# Side-chain requirements for a minibinder against a cyanobacterial anti-sigma factor

A binder that covers a patchy surface must bury its hydrocarbon without stranding the polar groups in between. This was the problem posed by the anti-sigma regulatory factor (Ser/Thr protein kinase) from Synechococcales, where helical leucines lay among charged side chains and loops with exposed backbone. All structures and outcomes described here came from computational prediction, and binding was never measured.

Target sequence: MAPPQPDAPTLSVQPSPQELRRCSEWLTEHCRNQAVPPGPTGKLDLCLNEVLANLIDHGGAAHFSCPVDLTLELADCGDRSLATLTIVDAGPAFDPLSVSRGPLPRTLAEAEPGGLGLLLVNRFMDERSYRRAGDRNVLKLGIYFSKDP

Starting binder, 63 residues: MTEKERMEEILEELLKKIAEAFYTSESYEEYKKKVKEIYKQIIDKYQISFQTLLAYIRDNPNN

This is the structural model for those sequences.
């Protein structure tokens, strides 16, 4: 995975319920400015919300003292473009992508509600990667879109 | 309707309902409950099993 572009939009927020809507507004604004269509934008926004909500749920007091960094990058991939959202947090090591690769609940009643949301990240993103870099979780989520109307 | 087209319709409705639940919920706890209810609504509406819905979400049936 390539390093972030130098002038890519970046947002730093505390991982709190109040900041979730700010993150969505930031994402949708920059997707609109970069001509990302509403469909892919909606999928990125849903996945961002799922990841952030789970960070808040797992984070504890120490997690709230460290910001989450969001970066949105666009790349030209021939006849398509790729929008990549990078989410960096200082919380405990947790790979949100592992939910879709682990044992799945057999019934809806047994399902953990937070896990049901995270499964959608795997389905709706075209590119997904997680790594633990020192004391940081680094999650990259990407979606392709066509530039033509 | 092909199985792929039916799967895509189900996933599109799921995406739409979950996005709405996120913006209409007053707390993360309320949101999580709504997500679980949405799964149930989809299962009931399309007459599929929970395992079928999970298979659609986890991977395309052809993956």
């Amino acid at each position: 995975m390539a390093p972030p572009q130098p002038d890519a939009p970046t947002l730093s927020v505390q991982p709190s319920p109040q900041e979730l809507r700010r993150c969505s507004e930031w994402l949708t604004e920059h997707c609109r400015n970069q001509a990302v269509p509403p469909g892919p934008t909606g999928k990125l926004d849903l996945c961002l919300n799922e990841v952030l909500a789970n960070l808040i749920d797992h984070g504890g007091a120490a997690h709230f003292s460290c910001p989450v960094d969001l970066t949105l990058e666009l790349a030209d991939c021939g006849d398509r473009s790729l929008a990549t959202l990078t989410i960096v947090d200082a919380g405990p090591a947790f790979d949100p992508l592992s939910v879709s690769r682990g044992p799945l609940p057999r019934t809806l009643a047994e399902a953990e509600p937070g896990g049901l949301g995270l499964l959608l990240v795997n389905r709706f993103m075209d590119e997904r990667s997680y790594r633990r870099a020192g004391d940081r979780n680094v999650l990259k989520l990407g979606i392709y879109f066509s530039k033509d109307p | 309707m092909t199985e792929k087209e039916r799967m895509e319709e189900i996933l599109e409705e799921l995406l739409k309902k979950i996005a709405e639940a996120f913006y209409t919920s007053e707390s993360y706890e309320e949101y999580k409950k709504k997500v679980k209810e949405i799964y149930k609504q989809i299962i009931d509406k399309y007459q599929i099993s929970f395992q079928t819905l999970l298979a659609y979400i986890r991977d395309n049936p052809n993956n």

The binder's first helix lay against target L46, L120 and F124. Its second ran from target E50 and D57 to the loop bearing L108, and its third met target L104 to L108, L119 and L120. A script chose the swaps, all in the binder, and each design was compared with the parent sequence, meaning the best one up to that point.

## 1. K36L

K36L was predicted to be neutral, and the parent sequence was retained. The binder's lysine had hydrogen-bonded to the backbone of target L108, A109 and A111 while resting against L108, A109 and L116. Leucine kept only the L108 contact, and the binder settled in a different position. New contacts from binder L15 and F22 may have offset the losses.

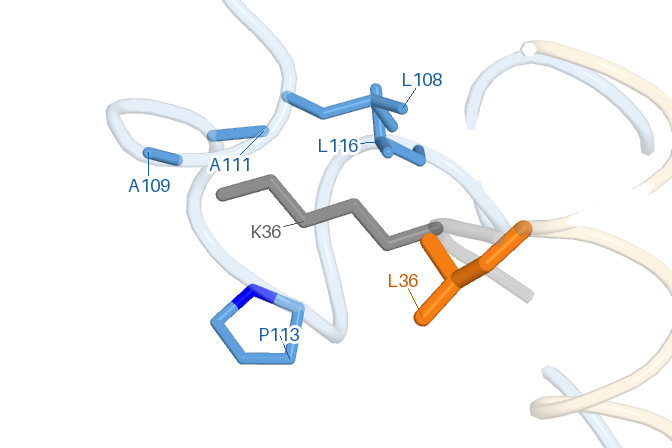
K36L near target L108, A109 and A111, with the old side chain gray, the new one orange and target residues blue. These views use one predicted model apiece and draw its polar contacts as dashes; only those that persist from model to model count as bonds in the text.

## 2. L54V and Y56A

Predicted affinity fell with L54V and Y56A, so neither was kept. Valine preserved the contact with target L104 and added L116, whereas alanine only grazed target R123, to which the backbone of binder Y56 had hydrogen-bonded. Both swaps removed bulk and valine favors helices less than leucine does, but their effects could not be separated.

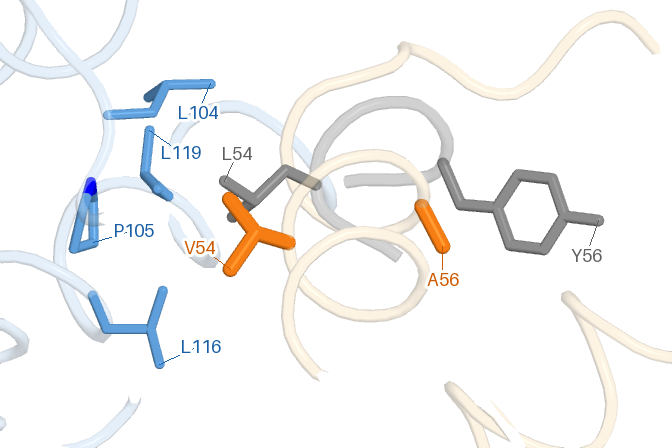
L54V and Y56A with target L104, P105, L116 and L119.

## 3. K36R and F50W

Together, K36R and F50W were predicted to be harmless, leaving the parent sequence unchanged. Arginine still donated hydrogen bonds to the backbone of target L108 and A111, but lacked lysine's nonpolar contacts. Tryptophan stayed against target T107, L108 and L116 and bonded to the P105 backbone, while binder Q51 lost its own bond there. One donor apparently replaced another.

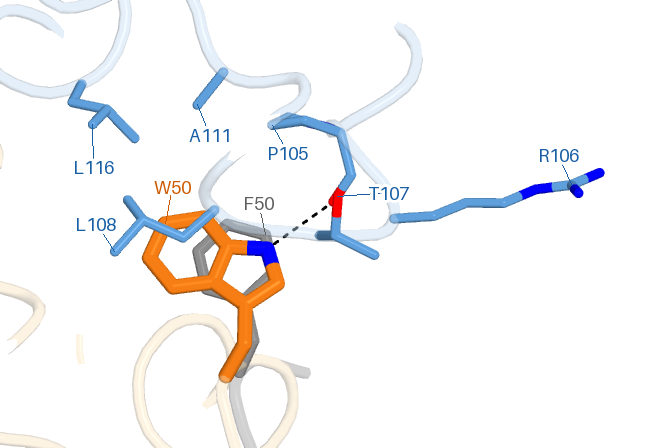
F50W beside target P105, T107, L108 and L116.

## 4. L14K

L14K was computed to be unfavorable and was discarded. The binder's leucine had lain against target L120, and with lysine the complex could not be modelled reliably. No new contacts could therefore be read, although the cost of bringing a charge into a hydrophobic contact was a plausible cause.

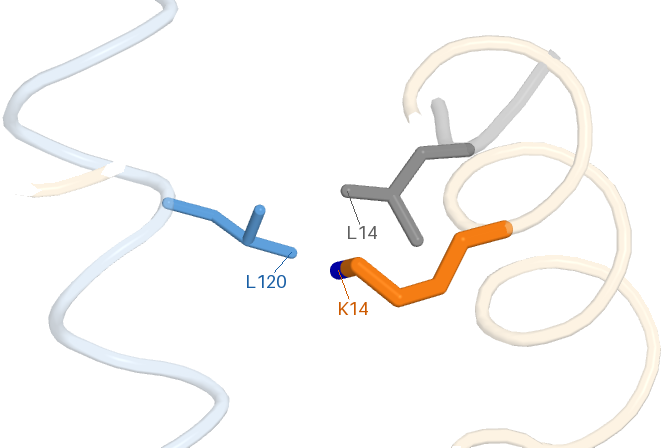
L14K next to target L120.

## 5. R58P

The R58P swap was predicted to be deleterious, and the parent sequence stood. Arginine had hydrogen-bonded to the backbone of target S100 and leaned on L104. The proline design gave no trustworthy binding arrangement. Proline has neither arginine's reach nor an amide hydrogen, so it may have both removed those contacts and distorted the binder's third helix.

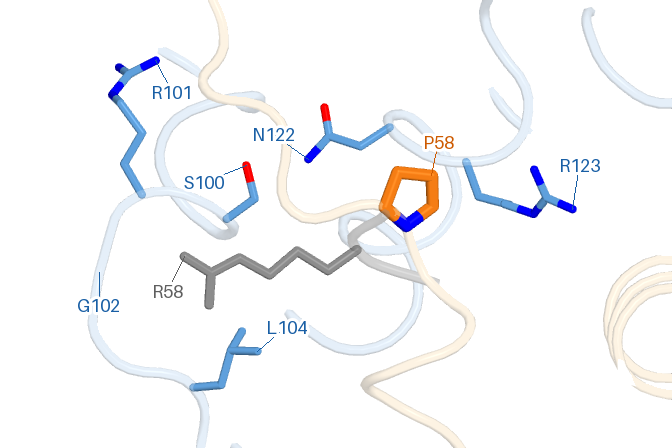
R58P near target S100, G102 and L104.

## 6. Y28L and I43M

Predicted affinity rose with Y28L and I43M, and this design became the parent sequence. Tyrosine had contacted target A53 and D57 and hydrogen-bonded to N54. Leucine instead met target A53 and I56, a wholly aliphatic pairing, and binder E29 no longer sat near the like charge of target D57. Binder position 43 only brushed target L108 before and after. The contacts thus pointed to the leucine, though neither swap was tested alone.

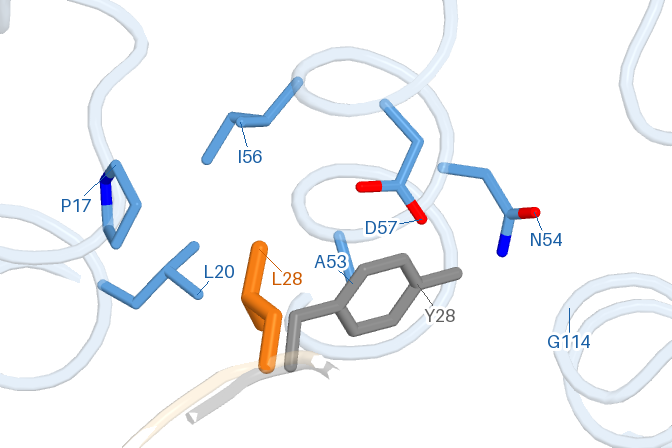
Y28L among target A53, N54, I56 and D57.

## 7. K32L

K32L left predicted affinity essentially unchanged and was not adopted. Lysine had formed a salt bridge with target D57 and touched P113, while leucine merely rested against D57. Exposed salt bridges often contribute little because water competes for both charges, which may explain the tolerance.

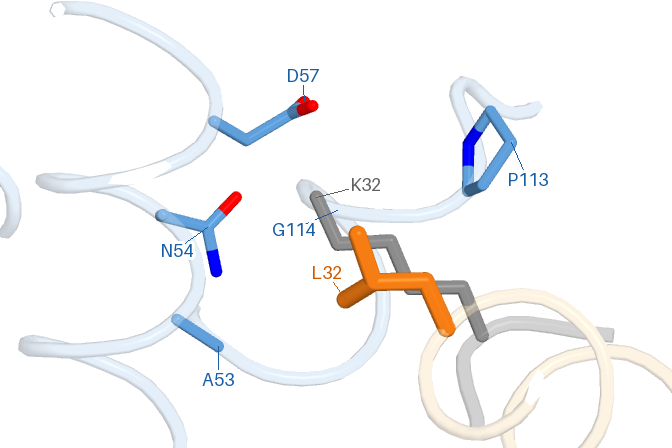
K32L beside target D57 and P113.

## 8. A19N

A19N was predicted to be beneficial and was carried forward. Alanine had made no persistent contact, but asparagine hydrogen-bonded to the backbone of target G42, and binder F22 gained a contact with target R21. Glycine leaves its backbone accessible, which probably suited a short polar side chain. With no accompanying swap, the gain could be assigned to this one.

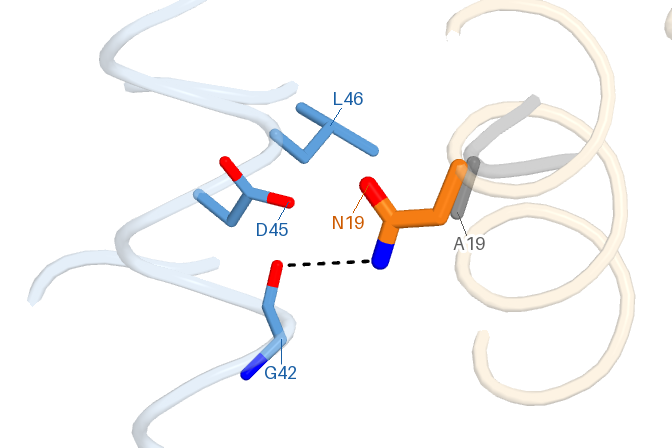
A19N near target G42, D45 and L46.

## 9. F50L and I57V

The pairing of F50L with I57V was computed to be neutral, and the parent sequence remained. Phenylalanine had spanned target P105 to L108 as well as L116, whereas leucine reached only T107 and L108. Valine held isoleucine's contacts with target L119 and L120 and added R123. A new salt bridge from binder E8 to target R123 may have helped balance the reduced coverage.

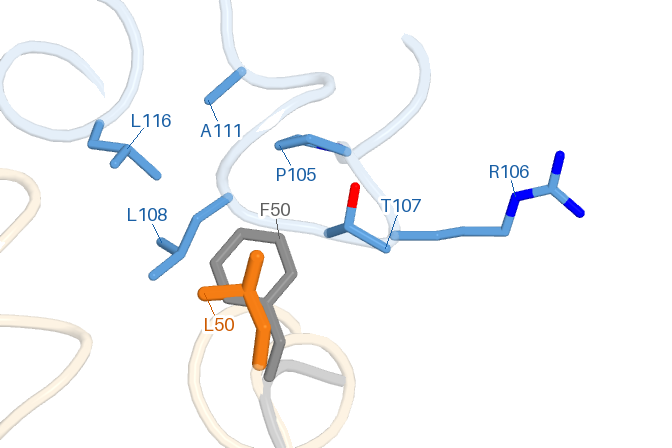
F50L against the target loop from P105 to L108.

## 10. L15I and L28F

Predicted affinity decreased when L15I was combined with L28F, and both were dropped. Isoleucine retained the contacts with target K43, L46 and F124 and added G42. Binder L28 had by then been nestled among target P17, L20, A53 and I56, but phenylalanine met only A53 and D57, much as tyrosine had. A poorer fit for aromatic rings was one possible explanation, although isoleucine's role remained unresolved and binder K36 also lost hydrogen bonds.

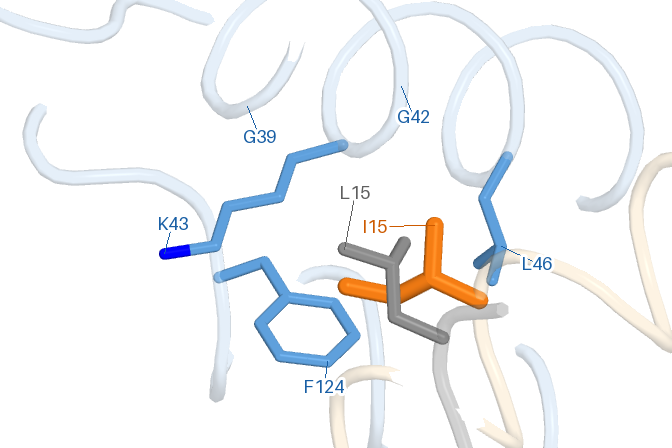
L15I with target G42, K43, L46 and F124.

## 11. Y39H and I57S

Y39H with I57S was predicted to be harmless but brought no gain, so neither was retained. Histidine kept tyrosine's contacts with target L108 and L116 without its hydrogen bond to the L116 backbone. Serine made only marginal contact with target L119 and L120, which isoleucine had covered. The contacts did not explain why this loss cost so little.

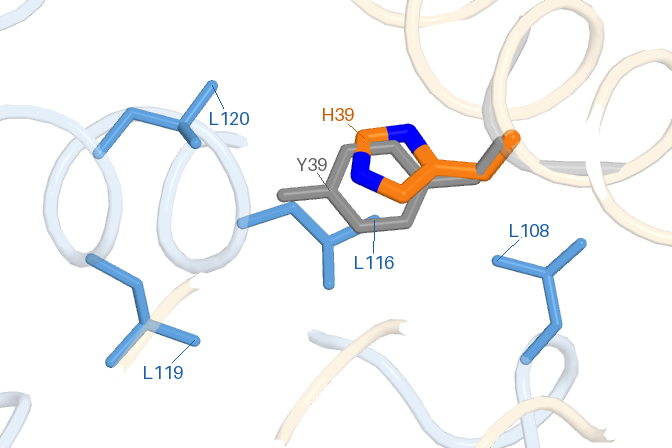
Y39H beside target L108 and L116.

## 12. L15Y

L15Y was predicted to be harmful and was set aside. Tyrosine touched target K43, L46 and F124, as leucine had, and also G42. Although binder E12 gained a salt bridge to target K43, binder N19 lost its hydrogen bond to target G42 and binder F22 lost contact with target R21. The larger ring seemed to have undone the interactions that came with A19N.

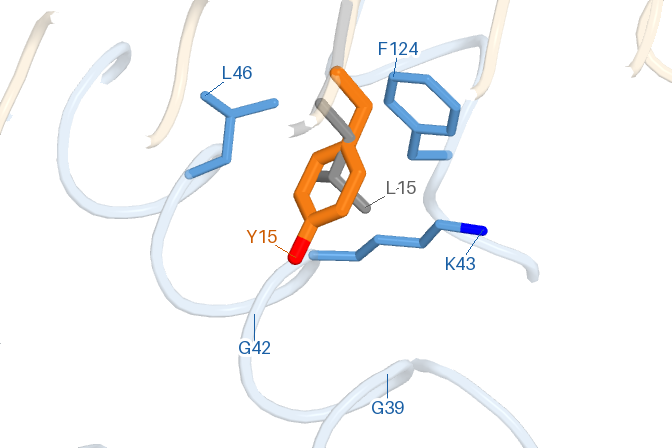
L15Y near target G42, K43, L46 and F124.

## 13. Y23K and Y39F

With Y23K and Y39F, predicted affinity increased, giving a new parent sequence. Lysine kept the backbone hydrogen bond to target R21 but gave up tyrosine's bonds to S24 and D45. Phenylalanine remained against target L108 and L116 without the bond to the L116 backbone, and binder F22 gained a backbone bond to target R21. A plain hydrocarbon ring may have suited the leucines better than tyrosine or histidine, but neither swap could be credited individually.

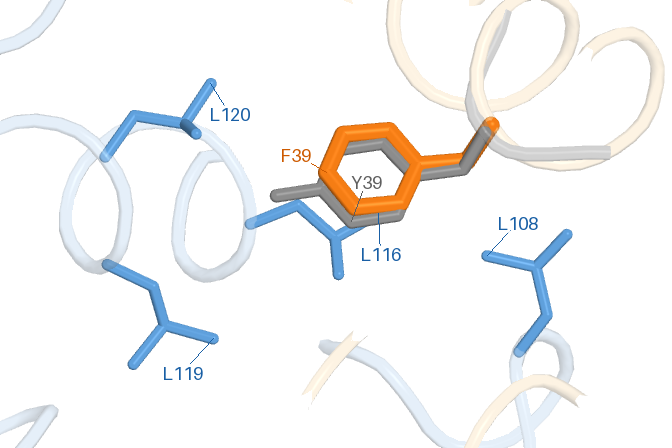
Y39F against target L108 and L116.

## 14. K36L and P61K

K36L, now accompanied by P61K, was again predicted to be neutral, and the parent sequence was kept. Leucine exchanged lysine's backbone bonds to target L108, A109 and A111 for a contact with P113. Binder position 61 had no lasting target contact as either residue. As in design 1, the lysine's hydrogen bonds appeared dispensable, perhaps because they barely repaid the cost of shedding water.

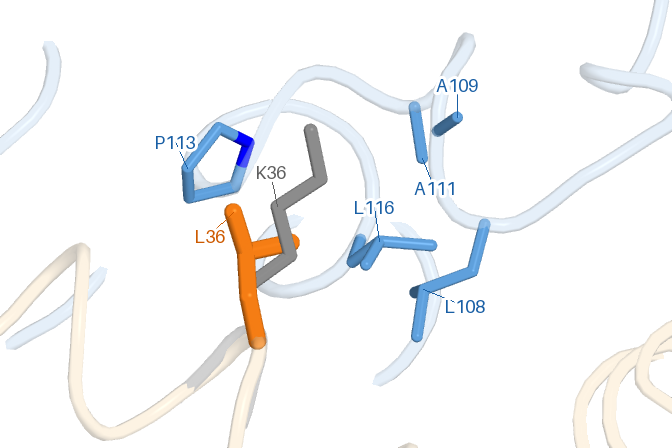
K36L near target L108, A111 and P113.

## 15. L15V and L54I

L15V and L54I produced no appreciable change in predicted affinity and were not carried forward. Valine kept target L46 and F124, trading K43 for G42. Isoleucine kept target L104 and added L119, while binder Y56 engaged target R123 more extensively. Branching close to the backbone thus appeared tolerable at both positions, at least in combination.

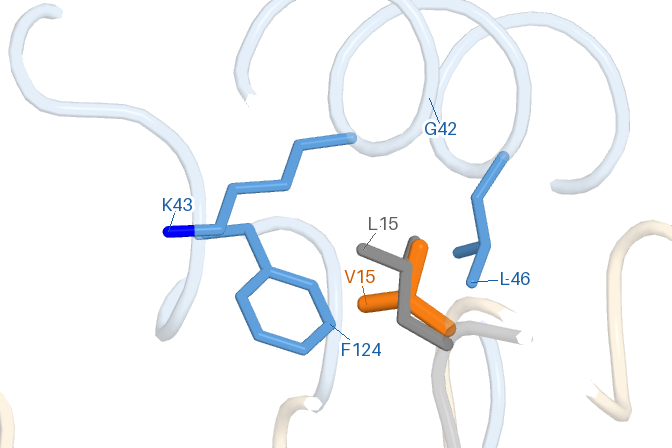
L15V among target G42, K43, L46 and F124.

## 16. S25Y and Y31N

S25Y with Y31N was computed to be strongly unfavorable, and both were rejected. The backbone of binder S25 had bonded to target R21, but the new tyrosine lay against target T28, P38 and G42 and bonded to D45. Binder Y31 had rested on and hydrogen-bonded to target E50, whereas asparagine only skimmed G42. The whole binder moved, and its L15 and I18 left target L46. Either added bulk in the loop or loss of the E50 contact could have displaced it.

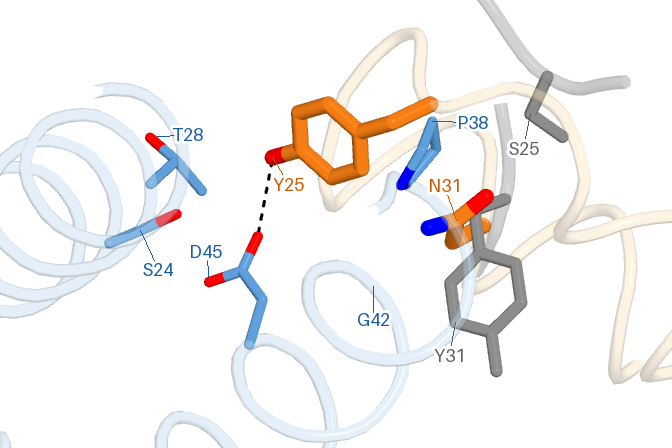
S25Y and Y31N near target T28, P38, G42 and D45, with the old binder superimposed on the new pose.

## What the target favored

The best binder was design 13, which carried A19N, Y23K, Y28L, Y39F and I43M and was predicted to bind far better than the starting sequence, with a confidently modelled interface.

Final sequence: MTEKERMEEILEELLKKINEAFKTSESLEEYKKKVKEIFKQIMDKYQISFQTLLAYIRDNPNN

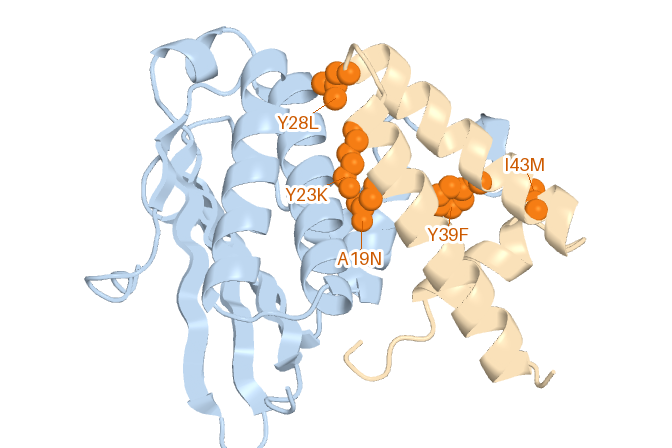
The final complex, with the target pale blue, the binder pale orange and side chains that differ from the start shown as orange spheres.

The predictions favored hydrophobic side chains matched in size to each patch. These were a compact aliphatic residue at binder position 15 against target L46 and F124, leucine at 28 against target L20, A53 and I56, and phenylalanine at 39 against target L108 and L116, the last two supported only by paired swaps. Binder F22 and F50 supplied further broad contacts. Among polar groups, the best evidence was for asparagine at 19, bonded to the backbone of target G42. Binder positions 32, 36, 50 and 57 accepted alternatives without predicted gain.

The predictions disfavored lysine at binder position 14, tyrosine at 15 and proline at 58. Paired swaps also argued against shrinking 54 and 56 together and, tentatively, against an aromatic ring at 28. Above all, they favored keeping the small S25 together with Y31 on target E50, since replacing both gave the largest predicted loss.